Substitutions in a minibinder against a CBS domain-containing protein

The target is a CBS domain-containing protein from an Elusimicrobiota bacterium. The site is a mostly helical surface with adjoining loops, where leucines, phenylalanines and a methionine lie among polar and charged side chains.

The target sequence is: MPQTAKVLMREVEAVPPDTTAAEAARRMKKSNIGSLFVGDPGKPAGIFTERDLARRVVAEGLDPEKTKVSAVMTRKLVTVESSEPLNKVFLCLARGNFRHLPISEKGRVVGIVSLSDLAKVLGEMAADEKYLSTFSDEVA

The starting minibinder has 64 residues, forming two helices joined by a loop: SLEEEARRLMRMMKSYAAQAQAVMLKIIANDDGLKNKKLRKKFEGIMLKFMKTMEKWKAVKRKI

Predicted complex (target, then binder):
């Protein structure tokens, strides 16, 4: 089976659009994740990240307890199907201005890959020959 | 030998992974890192080489 986007992605977490930035931050802390989808988890309206919290809420002097994630989220989502080869994921991240790439299956979002996640995986591959060998063999 | 070729390809993959990580970390560390077209194209080039090398490694491993 060819190596696909599915092996890199994290599970979806979503919050309602009227969730405050502070509530979203607490959810990201509790789940140990850096991003949340906003709205329908399968067809999200956008994505809200720790970076958005810092730059679009705190740095702008907005009150996190009063600012809705829908007001500051990124709305234009470029997705990759989970069945696409890993090189599609790498190229989409390399060519785009995205720090997070949603992954879909049959038209529904099922996961997400971040630049930080990719950097960690690349580091593990560089440092651990058994890890890289296992990762490569999964597509055989 | 096929084993020697597989080891050579593995070393190349590790090297490309390290190079790709280094570029990605520069992109992550800079506020405008994703706007830096040179870093993005460098990362893309390294990843294409990494993926090509991995396909060769898999083909060799199948023969072992």
């Amino acid at each position: 089976m060819p190596q696909t986007a599915k092996v890199l992605m994290r599970e979806v977490e979503a919050v309602p659009p009227d969730t405050t930035a502070a509530e979203a931050a607490r959810r990201m802390k509790k789940s140990n994740i850096g991003s949340l989808f906003v709205g329908d988890p399968g067809k999200p309206a956008g994505i809200f990240t720790e970076r958005d919290l810092a730059r679009r809420v705190v740095a702008e002097g907005l009150d996190p307890e009063k600012t809705k994630v829908s007001a500051v989220m990124t709305r234009k989502l470029v997705t990759v199907e989970s069945s696409e080869p890993l090189n599609k994921v790498f190229l989409c991240l390399a060519r785009g201005n995205f720090r997070h790439l949603p992954i879909s299956e049959k038209g529904r979002v099922v996961g997400i890959v971040s630049l930080s996640d990719l950097a960690k995986v690349l580091g593990e591959m560089a440092a651990d020959e058994k890890y890289l060998s296992t990762f490569s063999d999964e597509v055989a | 030998s096929l084993e020697e070729e597989a080891r050579r390809l593995m070393r190349m993959m590790k090297s490309y992974a390290a190079q790709a990580q280094a570029v990605m970390l520069k992109i992550i560390a800079n506020d405008d890192g994703l706007k830096n077209k040179k870093l993005r194209k460098k990362f893309e080039g390294i990843m294409l080489k990494f993926m090509k090398t991995m396909e060769k490694w898999k083909a060799v491993k199948r023969k072992i």

Every structure and outcome here is computed, and none has been checked by experiment. Each candidate is made from the current lead and compared with it, beginning with the starting design.

We begin with S1G, at the binder's N-terminus, where Ser1 makes no lasting contact with the target. With S1G, predicted binding holds steady. Glycine finds no partner either, as seems reasonable this far from the interface, and the serine stays.

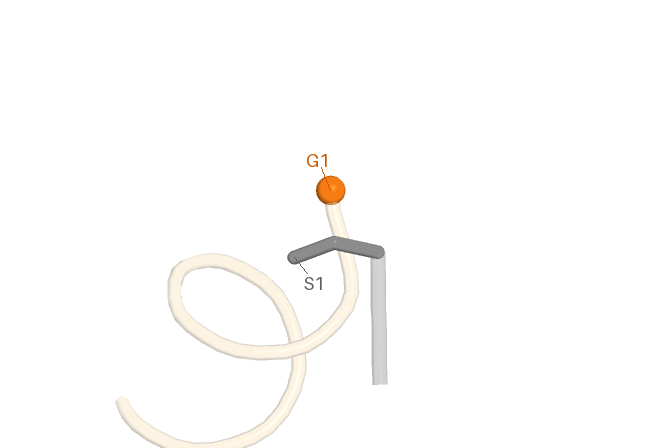
S1G is shown with the old side chain in gray and the new in orange, with no target residue (blue in the close-ups) near enough to be drawn. Dashes in these pictures mark polar contacts in a single prediction; only those that persist from model to model count as bonds in the text.

E44D shortens Glu44 on the binder's second helix, which lies against target Arg95 and forms a salt bridge with it. If we introduce E44D, we see about the same modelled binding. Aspartate loses the bridge and only grazes target Leu91 and Ala94, while binder Lys14 gains a bridge to target Glu129. The Arg95 pairing may be dispensable, or its loss offset. Glu44 is retained.

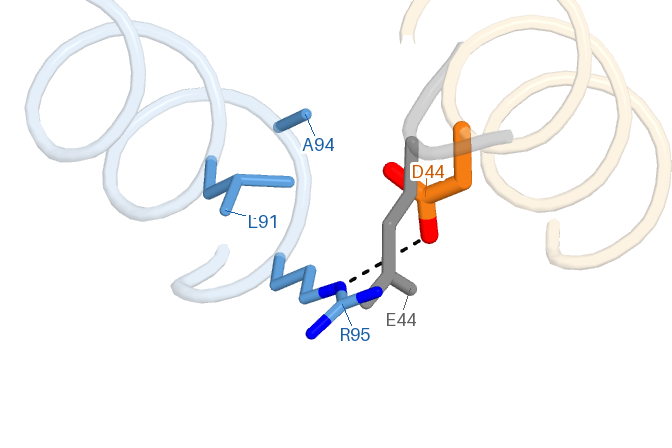
E44D is shown with target Leu91, Ala94 and Arg95.

On the first helix, M10F replaces a methionine resting on target Glu129, Leu132 and Ser133. M10F yields a binder predicted to grip the target more firmly, and it becomes the current lead. Phe10 touches the same residues, so its broad, rigid ring may simply cover them better. Nearby, binder Lys14 gains a salt bridge to target Glu129 and contact with Leu132, which could also contribute.

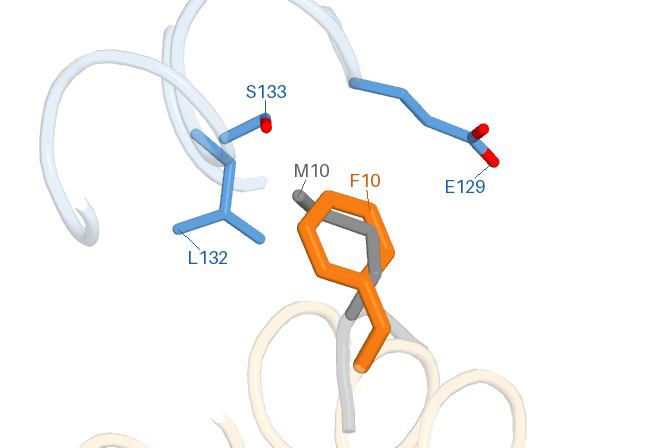
M10F is shown with target Glu129, Leu132 and Ser133.

F43L removes a ring from the second helix, where Phe43 meets target Phe90, Ala94 and Leu122. The expected effect is that binding gets neither stronger nor weaker. Leucine keeps only the Ala94 contact, and binder Ile28 picks up target Ser116. The contacts do not make clear why the lost packing costs so little. Phe43 stays.

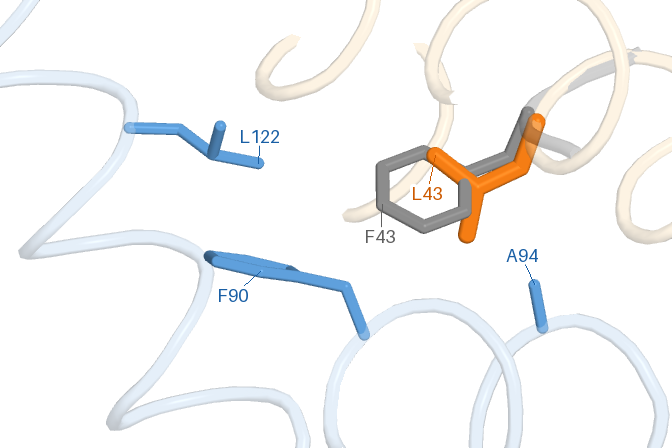
F43L is shown with target Phe90, Ala94 and Leu122.

Q21Y changes Gln21 on the first helix, which hydrogen bonds to the backbone of target Ala119 and leans on Leu122 and Gly123. With Q21Y, predicted binding weakens. Tyrosine covers the same patch but makes no hydrogen bond. Glutamine's amide probably suits this accessible stretch of backbone better than a bulky ring does, and Gln21 is kept.

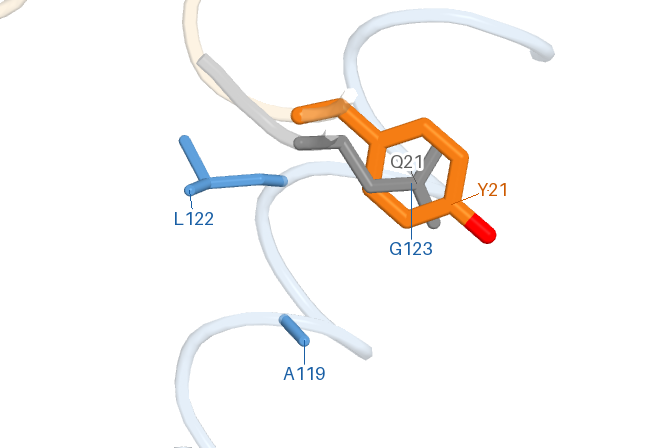
Q21Y is shown with target Ala119, Leu122 and Gly123.

M54Q puts an amide on the second helix, where Met54 contacts target Phe135, Ser136 and Val139. If we introduce M54Q, we see tighter computed binding. Gln54 remains against Ser136 and hydrogen bonds to both it and target Asn87. Glutamine has roughly methionine's reach, and the likely gain is that it satisfies polar groups methionine serves poorly. The current lead now carries M10F/M54Q.

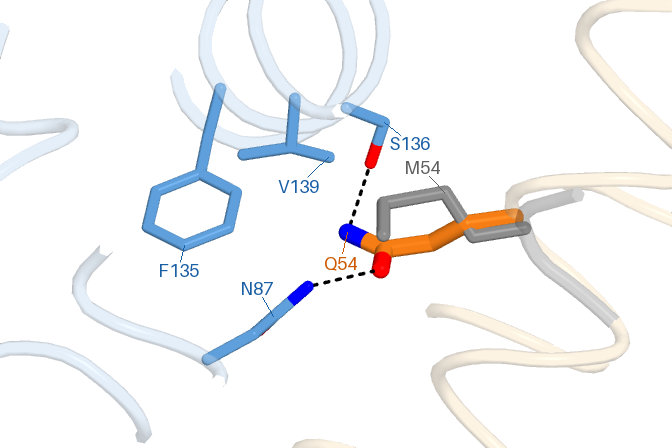
M54Q is shown with target Asn87, Phe135, Ser136 and Val139.

K14M removes a charge from the first helix, where Lys14 runs along target Ala126, Glu129 and Leu132 and forms a salt bridge with the glutamate. This yields a binder predicted to grip far less firmly than the current lead. Methionine touches only target Ala126 and Ala127, and the binder shifts on the surface. The charge pair may help hold the helix in register, which a neutral chain of similar length would not do. Lys14 stays.

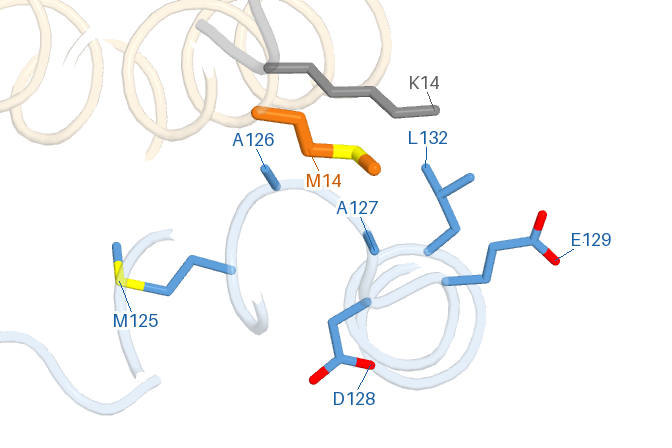
K14M is shown with target Ala126, Ala127, Glu129 and Leu132.

Near the end of the first helix, I27L alters a residue whose backbone hydrogen bonds to target Arg99. The predicted effect is that binding gets weaker, so Ile27 remains. Leucine makes no persistent contact, and binder Arg40 loses its bonds to the backbone of target Leu93 and Phe98. Since leucine has the same backbone atoms, I suspect its different branching acts indirectly, changing how this end of the binder sits.

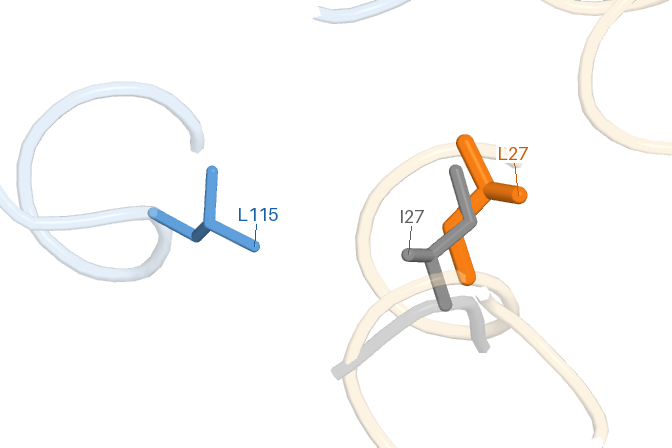
I27L is shown with target Leu115.

A17W enlarges Ala17, which sits in the middle of the first helix against target Met125 and Ala126. With A17W, modelled binding weakens sharply. Tryptophan additionally reaches target Phe90, Leu122, Leu132 and Phe135 and hydrogen bonds to the Leu122 backbone. However, binder Lys14 loses its salt bridge to target Glu129, and binder Phe10 leaves target Ser133. The indole probably acts as a wedge, making contacts at its neighbors' expense. Ala17 is kept.

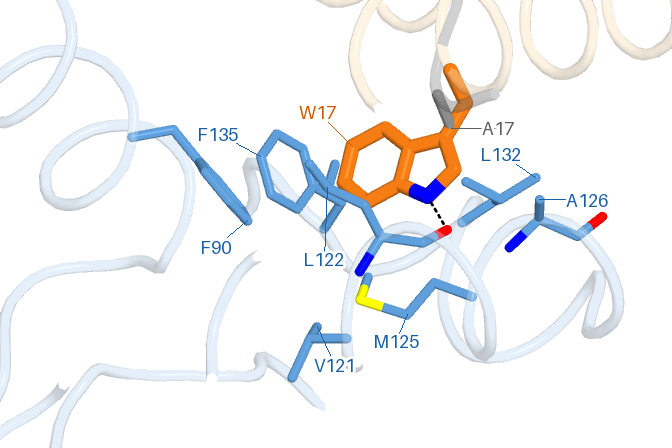
A17W is shown with target Phe90, Leu122, Met125, Ala126, Leu132 and Phe135.

K58R falls late in the second helix, where Lys58 touches target Ser136 and hydrogen bonds to the backbone of Val139. If we introduce K58R, we see steady predicted binding. Arginine bonds instead to the backbone of target Ser136 and rests on Asp137. This looks like an even trade between long basic side chains, and the lead keeps lysine.

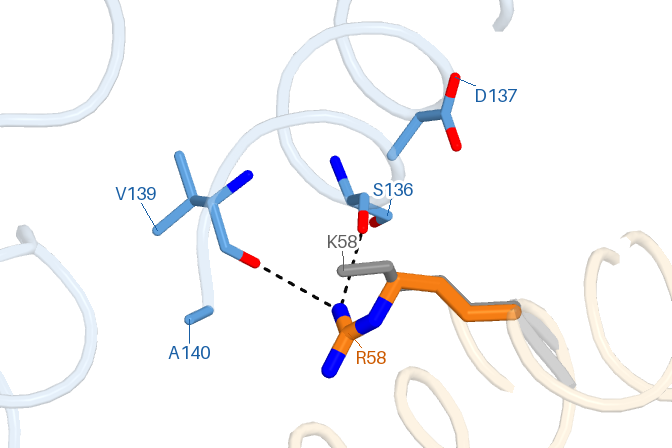
K58R is shown with target Ser136, Asp137, Val139 and Ala140.

M47F places a ring on the second helix where Met47 meets target Phe90. It yields a binder expected to grip about as firmly as the current lead. Phenylalanine keeps that contact and adds target Asn87, Leu91 and Leu122. There appears to be room for a larger hydrophobic group, though filling it brings no clear benefit, so Met47 stays.

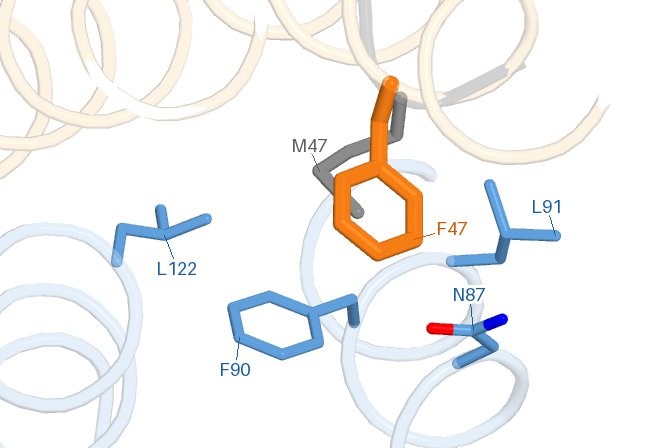
M47F is shown with target Asn87, Phe90, Leu91 and Leu122.

A20K introduces a long, charged side chain on the first helix, where Ala20 faces target Leu122. The computed effect is that binding gets much weaker. This candidate cannot be placed reliably on the target, so there are no new contacts to interpret. A plausible cause is that lysine crowds a close hydrophobic contact and would bury a charge there. Ala20 is retained.

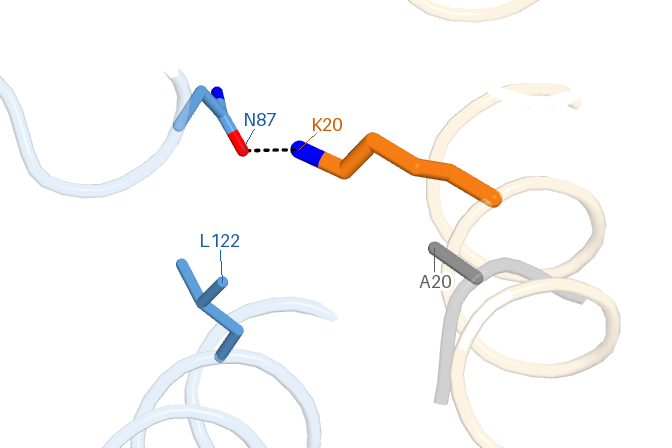
A20K is shown with target Asn87 and Leu122.

R62K lies near the binder's C-terminus, where Arg62 has no regular partner on the target. With R62K, predicted binding is essentially unchanged. Lysine also stays clear of the target, and although binder Lys58 gains a bond to the backbone of target Asp137, position 62 seems peripheral. The current lead stands.

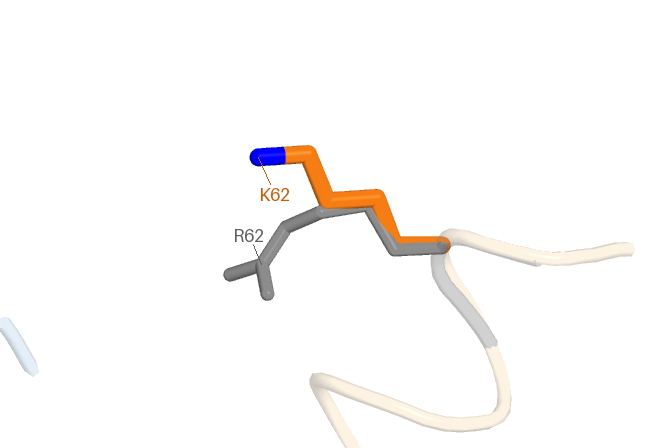
R62K is shown with no target residue near enough to be drawn.

F50Y adds a hydroxyl to Phe50, which lies against target Met125 and Leu132 from the second helix. If we introduce F50Y, we see looser modelled binding. Tyrosine keeps only Met125 and the binder moves, with its Phe10 exchanging target Glu129 and Ser133 for Tyr131. The hydroxyl is probably hard to accommodate in this nonpolar patch, and Phe50 stays.

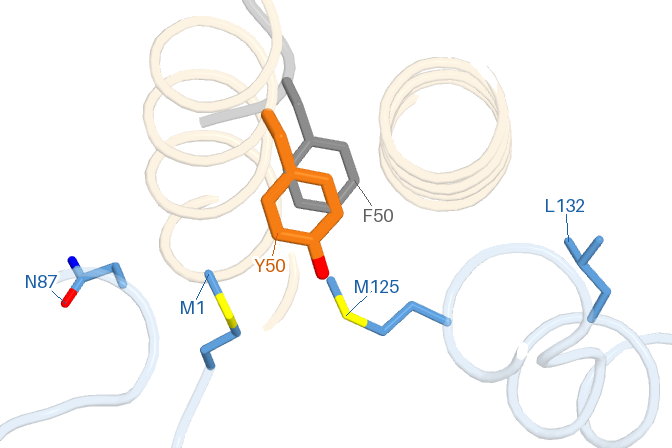
F50Y is shown with target Met1, Asn87, Met125 and Leu132.

Next door, M51Q replaces a methionine that spans target Asn87 and Leu91. M51Q yields a binder predicted to grip less firmly than the current lead, and it is set aside. Glutamine merely brushes Asn87 and loses Leu91. The same exchange helped at position 54, where the amide found hydrogen bond partners. Here it seems to give up hydrophobic packing without forming any such bonds.

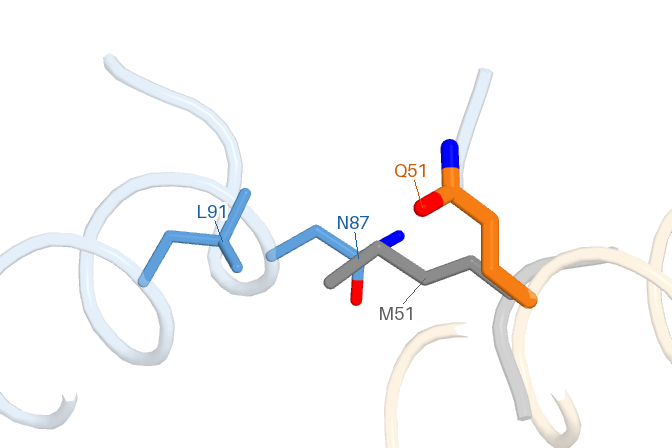
M51Q is shown with target Asn87 and Leu91.

M51Y puts an aromatic ring at that same position over target Asn87 and Leu91. The expected effect is that binding gets weaker. Tyrosine touches target Pro2 and Asn87 but also loses Leu91, and binder Ile27 drops its backbone bond to target Arg99. Together, these substitutions suggest that a flexible nonpolar chain able to reach Leu91 is what suits this spot. Met51 remains.

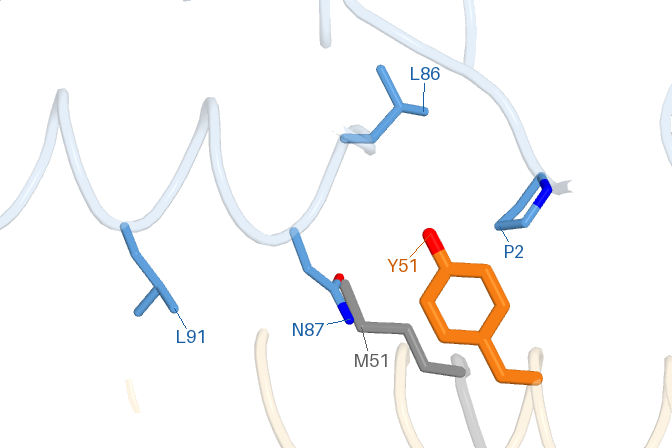
M51Y is shown with target Pro2, Leu86, Asn87 and Leu91.

L48E brings an acid to the second helix, where Leu48 also leans on target Leu91. With L48E, predicted binding weakens. Glutamate trades that contact for a salt bridge with target Arg95, while binder Arg40 loses its bonds to the backbone of target Leu93 and Gly96. The new charge pair apparently does not repay those losses, and Leu48 is kept.

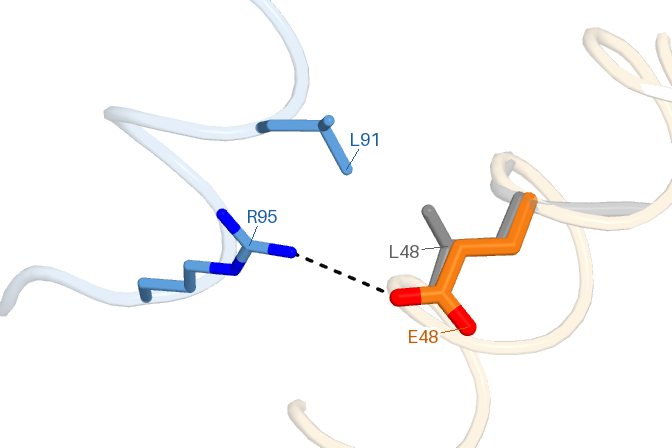
L48E is shown with target Leu91 and Arg95.

In the binder's loop, D31E lengthens Asp31, which forms salt bridges with target Arg51 and Arg55 and lies against the latter. If we introduce D31E, we see much the same computed binding. Glutamate preserves both bridges without the packing on Arg55, suggesting that charge matters more than length here. Asp31 stays.

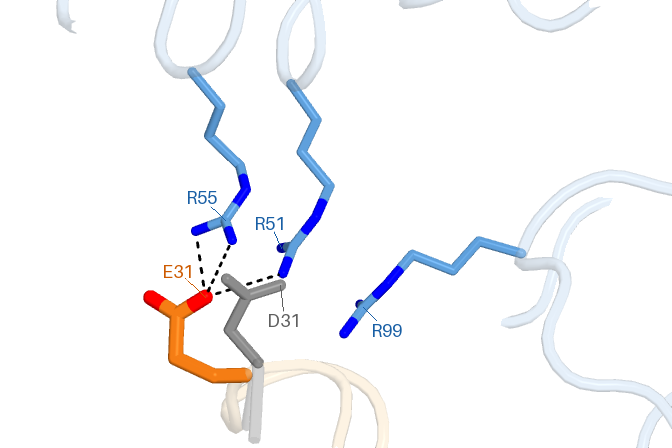
D31E is shown with target Arg51, Arg55 and Arg99.

E55Q neutralizes Glu55 on the second helix, which only skims target Val139 and Ala140. It yields a binder predicted to hold on about as firmly as the current lead. Glutamine hydrogen bonds to the backbone of Ala140, but a bond to the target's presumably mobile terminus may be worth little. The substitution is not carried forward.

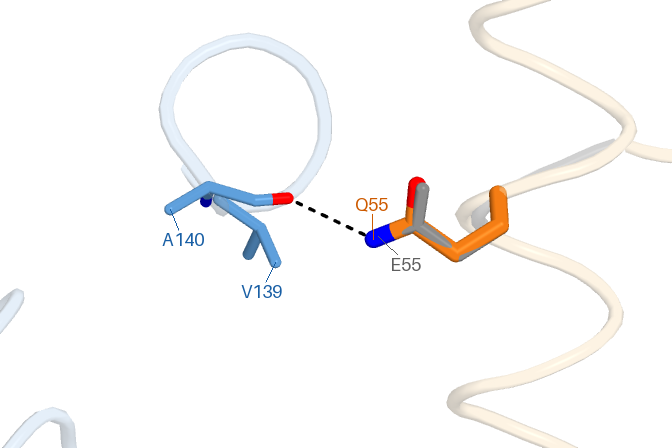
E55Q is shown with target Val139 and Ala140.

The best design overall is M10F/M54Q, which has a confidently modelled interface and is predicted to bind far better than the starting design.

Its sequence is: SLEEEARRLFRMMKSYAAQAQAVMLKIIANDDGLKNKKLRKKFEGIMLKFMKTQEKWKAVKRKI

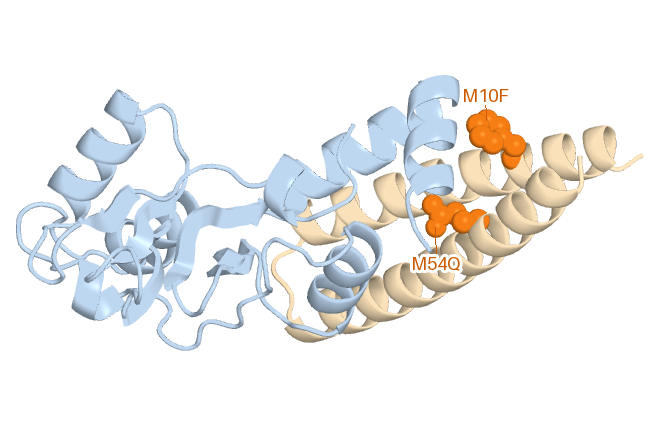
The final complex is shown with the target in pale blue, the binder in pale orange and the substituted side chains, Phe10 and Gln54, as orange spheres.

The predictions favor a binder whose first helix fits closely against the target from Leu115 to Ser133. That means phenylalanine at binder position 10, a lysine at 14 to pair with target Glu129, small residues at 17 and 20, and a glutamine at 21 to reach the target's backbone. Isoleucine is preferred to leucine at 27, and either acid at 31 serves target Arg51 and Arg55.

On the second helix, they favor nonpolar Leu48 and Met51 over target Leu91, Phe50 against target Met125 and Leu132, and an amide at 54 linking target Asn87 and Ser136. Binder positions 43, 44, 47, 55 and 58 tolerate the conservative substitutions tried, as do the chain ends. The largest predicted penalties come from removing the charge at 14, adding bulk at 17 and placing lysine at 20. The predictions also disfavor polar groups at 48, 50 and 51, and new contacts that come at the cost of the surrounding fit.